The target here was a hotdog fold thioesterase from Bacteroidota, a member of a family of enzymes that cleave thioester bonds, and the sequence used may be one domain of the full protein. The binder was a nanobody, a single antibody domain of 118 residues that reaches its target mainly through three loops, CDR1, CDR2 and CDR3. Everything said below about structure and binding was computed, not observed at the bench.

Target sequence: MSKARKVYESMMENDFCSQWLRINPILIEEGHCILEMEVRKEMLNGFGTLHGGMAYSLADSALAFASNSYGRISPLINGNMSYAKGAKLGDTLRAEAKVISLGNKKADIDVTITCVGHEEPFYFFRGTVYRTSKEHDV
Starting nanobody: QVQLVESGGGLVRPGGSLRLSCAASGSLFGNNIMGWYRQAPGKQRELVARILDDGRPNYADSVKGRFTISRDNAKNAVYLQMNSLKPEDTAVYYCNAELFSKNTRNYWGQGTQVTVSS

Folding the sequences together gives this model.
């Protein structure tokens, strides 16, 4: 089992938010994470599309697994999300997080969320993590 | 290099059944998802069903309860059992394989015609 996978498993053990999202890990590698999530009724806003906070939470989880995959505990310090399209009940979303810049103290991660069966992305996220000196115990 | 070859399409009356097959040449093992998409004339290609390498399926709402996807990893094959067919199911059906690595690769078959008509 790779370090990236060990860190993912360790982080997921008590990540009740990501468990509630019912995320499915498609790819867990160093600096690269792909997750999928089905849009459920309890995730909808009053307009019948995916709540913006739910899209943010999916992106945040994907970013966390990608950024922490190097072994260092790395909390998010800022993020920005663009909502280009609204996902609907029953859609399967795919969040792909890639570390695009890896420094000693900071990393930048892009997350693109697409809907399976559609070609255009629905959501875009860019975040920065602080790379602490503490390691995940894996 | 992966090549996908579909078979099993044809003409069937409403309420009938067809079974589509897709055979892959080359190695598909590892992180991959196989599935079926369809495209009717003048419409965009749409997902019908997909199945992860661990056997978990996903279906478009329009086919849930009528279509069943399965895979045989030993044969590098994916199947789509289509029951209770409707005229709205008329389309070219394409087999798809996604292989996940540093760069995700998509492979598509040539398509097989399914026509549901009285």
């Amino acid at each position: 089992m790779s370090k990236a996978r060990k860190v993912y498993e360790s982080m997921m053990e008590n990540d009740f938010c990501s468990q509630w999202l019912r995320i499915n890990p498609i790819l867990i590698e160093e600096g690269h994470c792909i997750l999928e999530m089905e849009v459920r009724k309890e995730m909808l806003n009053g307009f019948g599309t995916l709540h913006g906070g739910m899209a943010y939470s999916l992106a945040d989880s994907a970013l966390a697994f990608a950024s922490n995959s190097y072994g260092r505990i790395s909390p998010l310090i800022n993020g920005n999300m663009s909502y280009a399209k609204g996902a609907k009940l029953g859609d399967t979303l795919r969040a792909e997080a890639k570390v695009i810049s890896l420094g000693n103290k900071k990393a930048d991660i892009d997350v693109t969320i697409t809907c399976v069966g559609h070609e255009e992305p629905f959501y875009f996220f860019r975040g920065t993590v602080y790379r602490t000196s503490k390691e995940h115990d894996v | 290099q992966v090549q996908l070859v579909e078979s099993g399409g044809g003409l069937v009356r409403p309420g009938g059944s067809l079974r589509l097959s897709c055979a892959a040449s080359g190695s598909l093992f590892g992180n991959n998802i196989m599935g079926w998409y369809r495209q009717a004339p003048g419409k965009q290609r749409e997902l019908v069903a997909r199945i992860l390498d661990d056997g978990r399926p996903n279906y478009a709402d329009s086919v849930k309860g009528r279509f069943t996807i399965s895979r045989d990893n030993a044969k590098n094959a994916v199947y789509l059992q289509m029951n209770s067919l409707k005229p709205e199911d008329t389309a070219v059906y394409y087999c798809n394989a996604e292989l996940f690595s540093k760069n995700t690769r998509n492979y598509w078959g040539q398509g097989t015609q399914v026509t549901v008509s009285s």

Residues were numbered sequentially along each chain. The starting design sat against a patch made largely of strands, touching target residues N24, I26, L27, I34, E36 and R94, with V116 in a nearby loop. In CDR2, the binder's R50 formed a salt bridge with the target's E36 and packed against V116, though it also lay near the like-charged R94. R56, also in CDR2, hydrogen-bonded to N24. In CDR3, E98 formed a salt bridge with R94, while F100 packed over I26, L27, I34 and the side chain of R94. The patch therefore offered greasy residues flanked by charges of both signs. Each design below was compared with the template, the best design so far, which at first was this starting nanobody.

The first design combined two CDR2 replacements, D54E + R56F. D54 had no steady contact with the target, while R56 held the hydrogen bond to N24. Predicted affinity fell sharply, and the template was kept. The model no longer placed the binder with confidence, so no new contacts could be read. Phenylalanine's side chain cannot hydrogen-bond as arginine's does, which probably contributed.

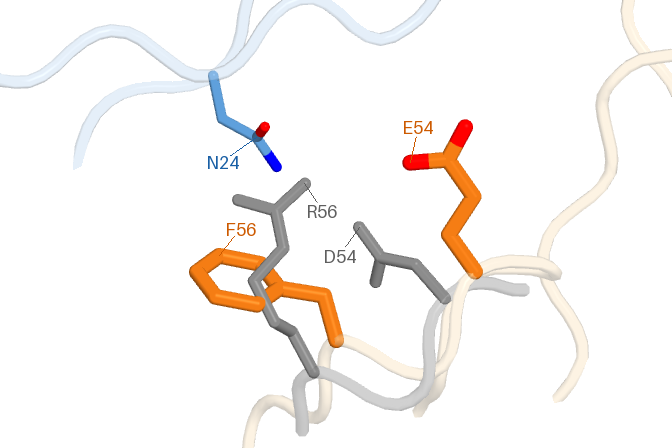
D54E and R56F near the target's N24, with the old side chains in gray, the new ones in orange and the target residue in blue. In every panel, a dashed line is a polar contact in that particular model; the text goes by what most predictions agree on, which may be fewer bonds.

Next came L52D + R56K, again in CDR2. L52 made only light contact with N24 and I26, and R56 was the hydrogen-bonding residue just described. This design underperformed the template in silico by a wide margin and was dropped. Its binding position was also uncertain. A likely factor was the charged aspartate, poorly suited to a place beside the greasy I26, although the lysine change could have added to the loss.

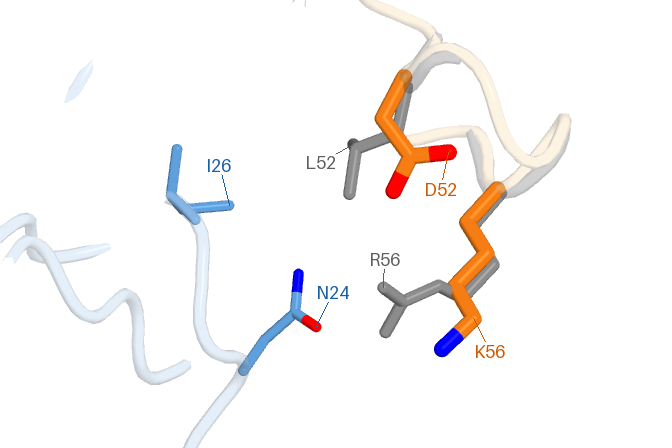
L52D and R56K, laid onto the earlier design's pose, near the target's N24 and I26.

The third design paired R56F with S101G in CDR3. R56 still bonded to N24, and S101 lightly touched the target's L27, E29 and H32. Predicted affinity fell, though less drastically, and the template stayed. This time the pose could be read: F56 had no steady partner, and G101 kept only slight contact with L27 and H32. The binder's N31 and I33 gained packing on L27 and I26, but R50 lost its packing on V116. The missing hydrogen bond at N24 probably outweighed those gains.

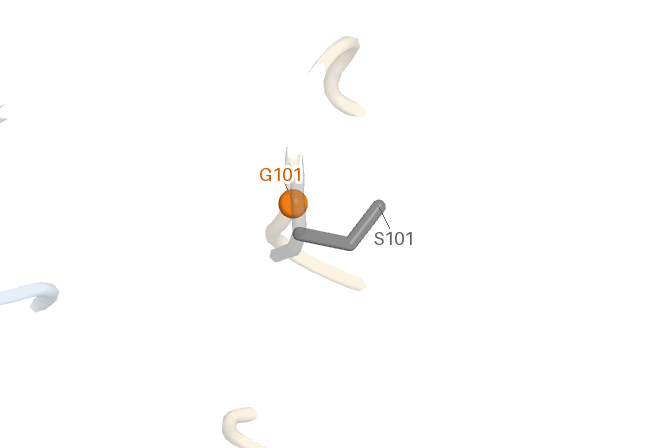
S101G in CDR3, with no target residue close enough to be drawn.

R56F appeared again in the following design, now with N103D in CDR3, where N103 had no steady contact with the target. In silico, the pair underperformed the template badly, and it was not carried forward. No dependable placement emerged. The lost polar side chain at 56 again offers a plausible partial explanation, but the share owed to N103D cannot be separated.

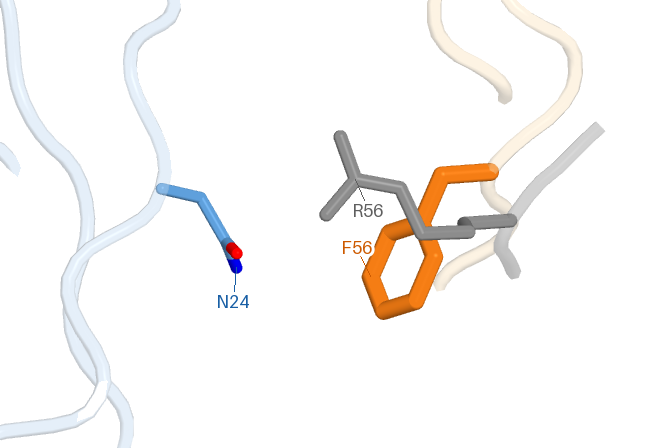
R56F near the target's N24.

Then N31I in CDR1 was joined with F100A in CDR3. N31 brushed I26 and L27, whereas F100 was the broad aromatic contact across I26, L27, I34 and R94. Predicted affinity dropped steeply, leaving the template unchanged. The model lost confidence in how the binder sat. Alanine is far smaller than phenylalanine and would leave much of that greasy surface uncovered, which is the likelier cause, though N31I was not tested apart from it.

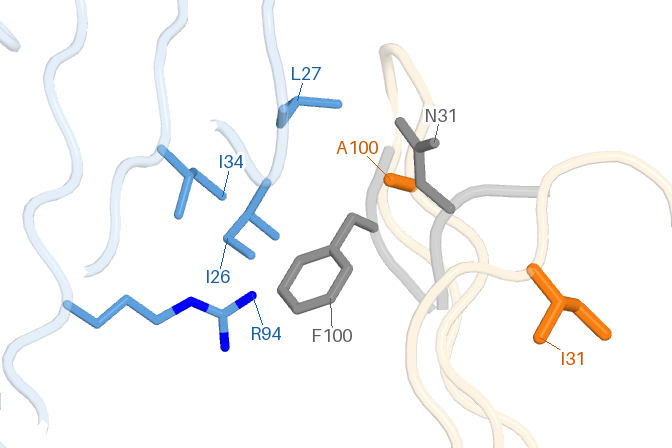
N31I and F100A near the target's I26, L27, I34 and R94.

Three CDR3 replacements followed together: E98V + F100Y + K102R. E98 held the salt bridge with R94, F100 the aromatic packing, and K102 only light contact with the target's E29, H32 and K98. The outcome was a large fall in predicted affinity, so the template stood. No confident arrangement was left to inspect. Valine carries no charge and cannot pair with R94, a probable part of the loss, but the three changes were never separated.

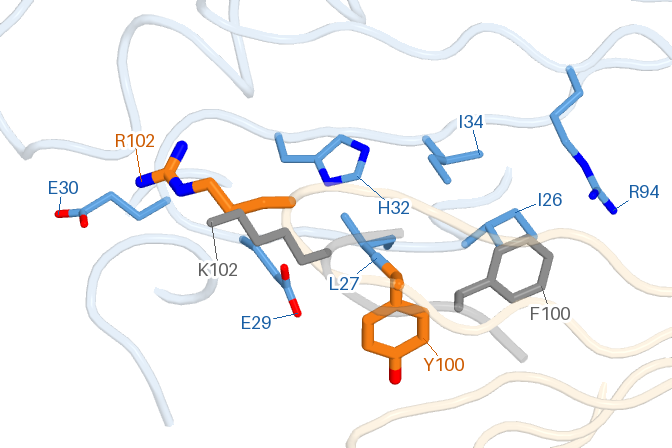
F100Y and K102R near the target's I26, L27, E29, E30, H32, I34 and R94.

K102R returned with a different partner, R56Y. The old residues were the lightly touching K102 and the arginine bonded to N24. Again the design fell far behind the template in silico and was set aside. The pose was unreliable, so the contacts do not explain the result. Tyrosine can hydrogen-bond, and arginine keeps lysine's charge, so neither change has an obvious fault.

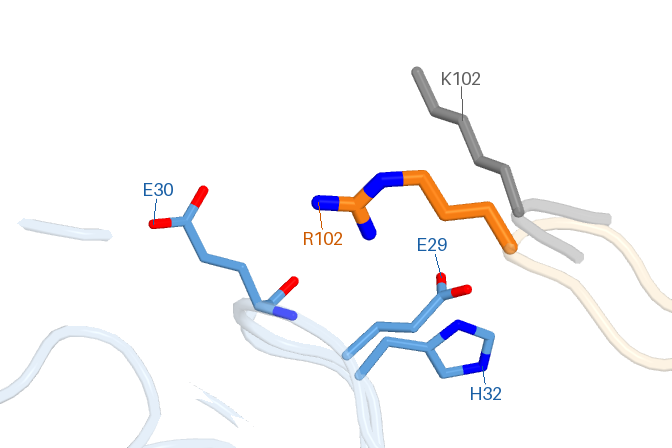
K102R, laid onto the earlier design's pose, near the target's E29, E30 and H32.

The eighth design was N31G + R56K. N31 lay lightly against I26 and L27, and R56 held N24. Predicted affinity fell plainly, and the template remained. G31 had no steady contact, and K56 merely grazed N24, while the neighboring L52 gained packing on I26. Lysine kept the positive charge at 56 but not the hydrogen bond, suggesting that charge alone was not enough there.

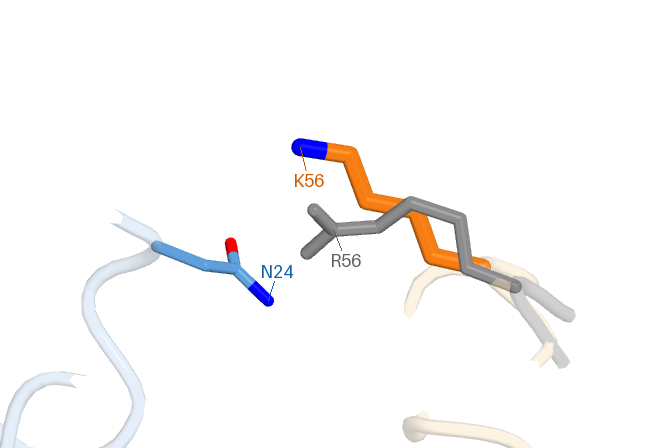
R56K near the target's N24.

D53E in CDR2 was then combined with S101G. D53 had no steady target contact, and S101 had its light touches on L27, E29 and H32. This design outperformed the template in silico and became the new template, carrying both replacements. Yet E53 also had no steady contact, and G101 still only skimmed L27 and H32. The listed contacts do not account for the gain, nor do they show which replacement produced it.

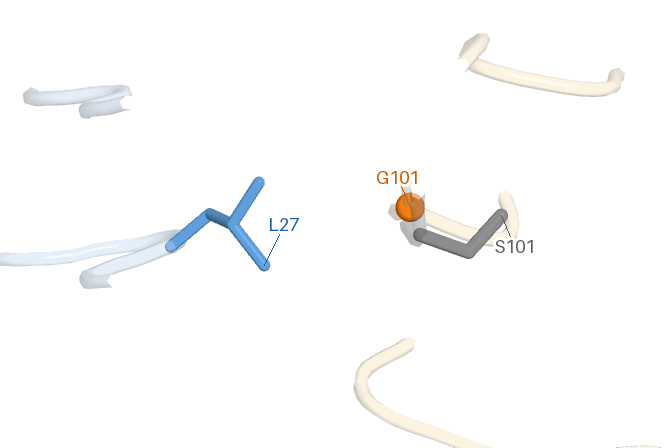
S101G near the target's L27.

Against this new template, D54E + R56F was tried once more. D54 still had no steady contact, and R56 still hydrogen-bonded to N24. Predicted affinity fell, so the template was retained. Neither E54 nor F56 found a steady partner on the target. The simplest inference is that the hydrogen bond was given up with nothing gained in return.

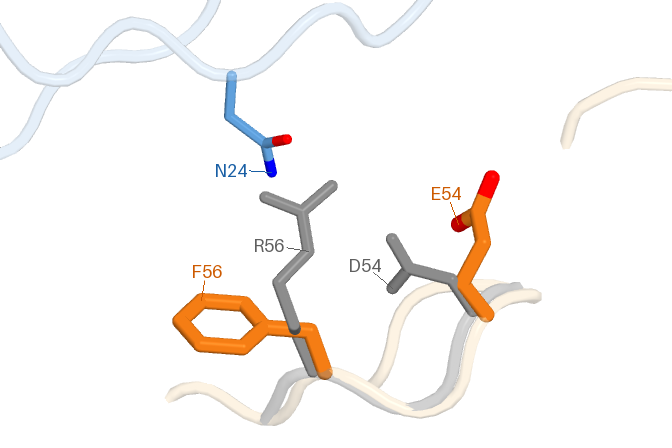
D54E and R56F near the target's N24.

The next design changed three positions: L52P + R56F in CDR2 and T104R in CDR3. L52 lightly touched I26, R56 bonded to N24, and T104 lightly touched I34. In silico, the trio outperformed the template and replaced it. P52 now packed on N24 and I26. F56 packed on R22 and N24, and its backbone hydrogen-bonded to N24. R104 formed a salt bridge with E96, and the unchanged D54 paired with R5 and packed on P25. N31 traded a hydrogen bond to the backbone of I26 for packing on L27. The new opposite-charge pairs and wider packing plausibly explain the gain, but only as a set.

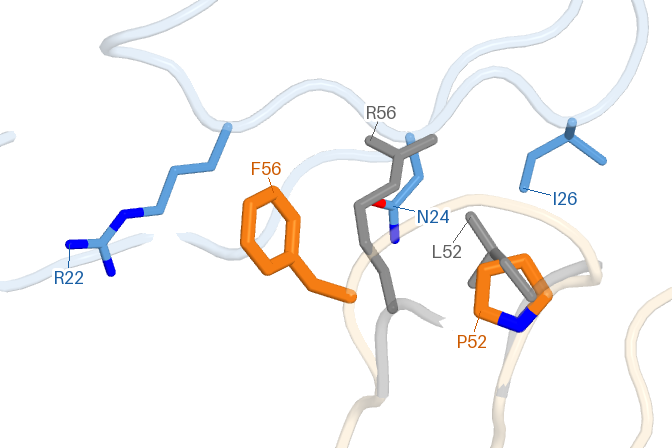
L52P and R56F, with the old binder laid onto the new pose, near the target's R22, N24 and I26.

With those changes in place, D54N was paired with F100L. D54 now held the salt bridge with R5 and packed on P25, while F100 packed on I26, I34 and R94. Predicted affinity fell a long way, and the template was kept. N54 only grazed N24, P25 and I26, and L100 touched I26, L27, I34 and R94 lightly. Packing by P52 on N24 and by F56 on R22 disappeared, as did the hydrogen bond from N58 to E38. Asparagine has no charge to pair with R5, and this probably accounts for part of the loss.

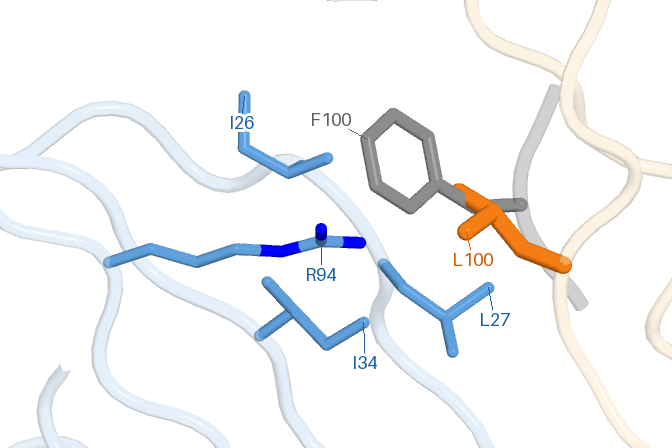
F100L near the target's I26, L27, I34 and R94.

P57L in CDR2 came next, together with F100S. P57 lightly touched E38, and F100 remained the aromatic contact on I26, I34 and R94. The design greatly underperformed the template in silico and was discarded. Its placement was not trustworthy. Serine is small and polar, a poor substitute for a large aromatic ring over greasy residues, though P57L may also have done harm.

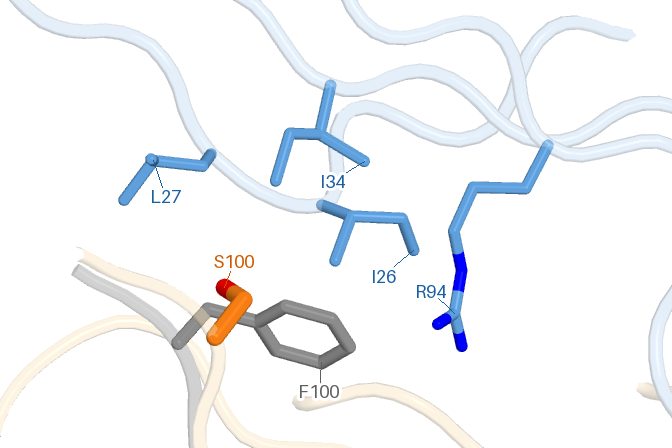
F100S, laid onto the earlier design's pose, near the target's I26, L27, I34 and R94.

The following design joined F29S in CDR1 with D54E. F29 had no steady target contact, while D54 paired with R5 and packed on P25. Predicted affinity rose, and both replacements entered the template. E54 kept the salt bridge and the packing, S29 still touched nothing steadily, and N58 added packing on T92. Glutamate preserves aspartate's negative charge, which fits the retained pairing with R5, but the source of the improvement was not isolated.

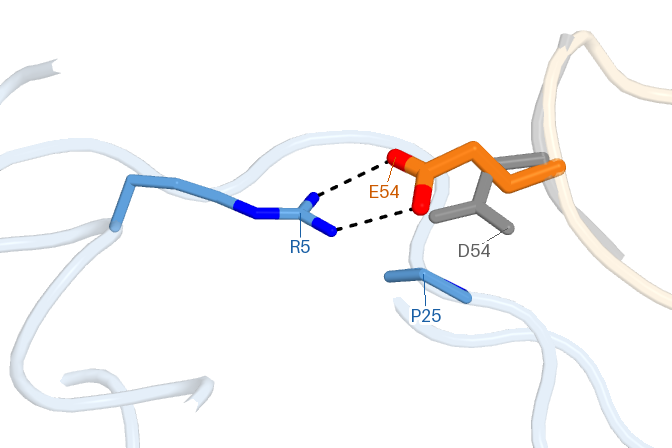
D54E near the target's R5 and P25.

P52F + N58D then altered two CDR2 positions that both met the target. P52 packed on N24 and I26, and N58 hydrogen-bonded to E38 and packed on T92. A large drop in predicted affinity followed, and the template survived. The model gave no confident pose for the pair. Aspartate would place a negative charge near the like-charged E38, a probable source of trouble, though the bulkier residue at 52 could also have contributed.

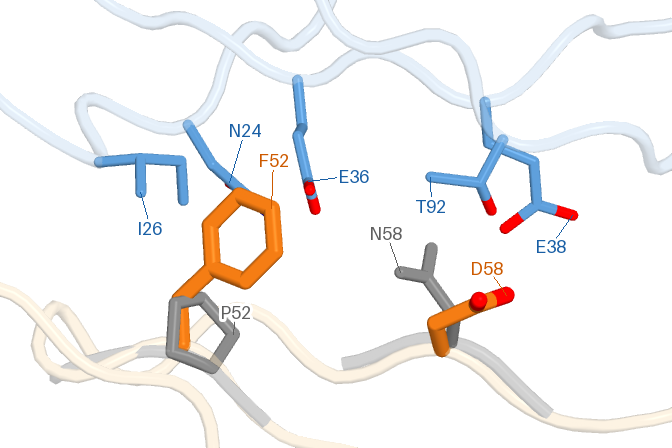
P52F and N58D, laid onto the earlier design's pose, near the target's N24, I26, E36, E38 and T92.

Another design joined G55L with F56L, neighbors in CDR2. G55 lightly touched N24, and F56 packed on R22 and N24 while its backbone hydrogen-bonded to N24. In silico, this design underperformed the template by a large margin and was rejected. L55 did pack on N24, but L56 had no steady contact. P52 lost its packing on N24 and I26, and E54 lost its salt bridge with R5. Leucine lacks phenylalanine's flat aromatic ring, which may partly explain the loss at 56.

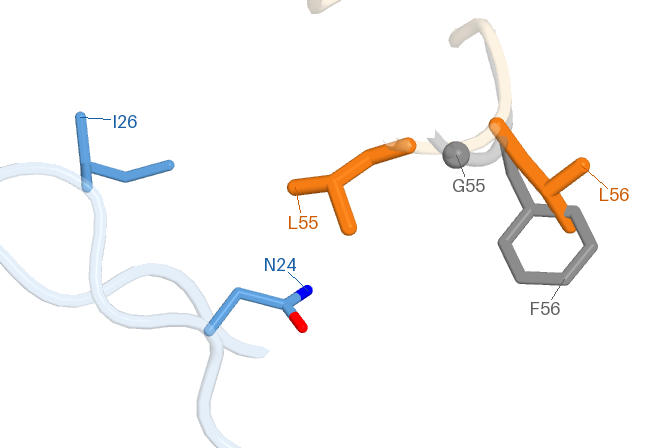
G55L and F56L, with the old binder laid onto the new pose, near the target's N24 and I26.

The best design overall was therefore the template formed by F29S + D54E. Relative to the starting nanobody it carried F29S, L52P, D53E, D54E, R56F, S101G and T104R, and its predicted affinity was far higher.

Final nanobody: QVQLVESGGGLVRPGGSLRLSCAASGSLSGNNIMGWYRQAPGKQRELVARIPEEGFPNYADSVKGRFTISRDNAKNAVYLQMNSLKPEDTAVYYCNAELFGKNRRNYWGQGTQVTVSS

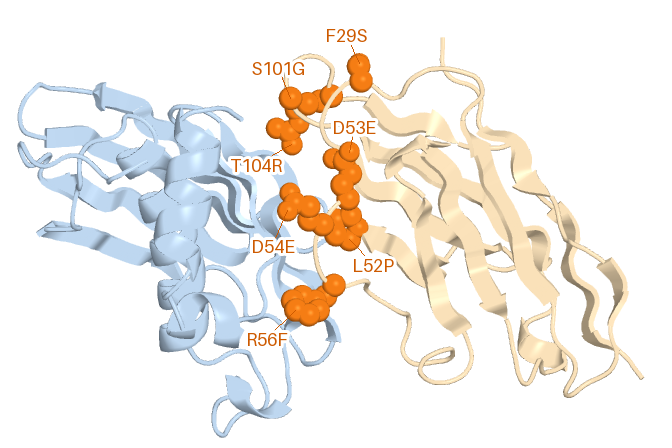
The whole final complex, with the target in pale blue, the binder in pale orange and the side chains that differ from the start as orange spheres.

What the predictions favor on this target is a greasy center framed by matched charges. F100 lies over I26, I34 and R94, and every replacement tried there, whether alanine, tyrosine, leucine or serine, came with a large predicted loss, always alongside other edits. A large aromatic, specifically phenylalanine, is the safest choice. N31 and I33 add packing on L27 and I26.

Around that center, basic side chains suit the target's acids: R50 pairs with E36, R104 with E96, and the framework's K64 with E38. Acidic ones suit its arginines: E98 pairs with R94, and position 54 with R5, where aspartate and glutamate both served once P52, F56 and R104 were in place. N58, neutral and polar, suits E38 and T92.

Position 56 depends on its surroundings. Arginine worked with the original loop, and phenylalanine was favored only alongside P52 and R104. At 52, compact proline packed on N24 and I26, while aspartate and phenylalanine appeared in designs that fared much worse. The predictions advise against shrinking F100, removing the charges that face R94 or R5, or placing an acid near E38. Because most edits were tested together, these remain inferences about combinations, not proven effects of single residues.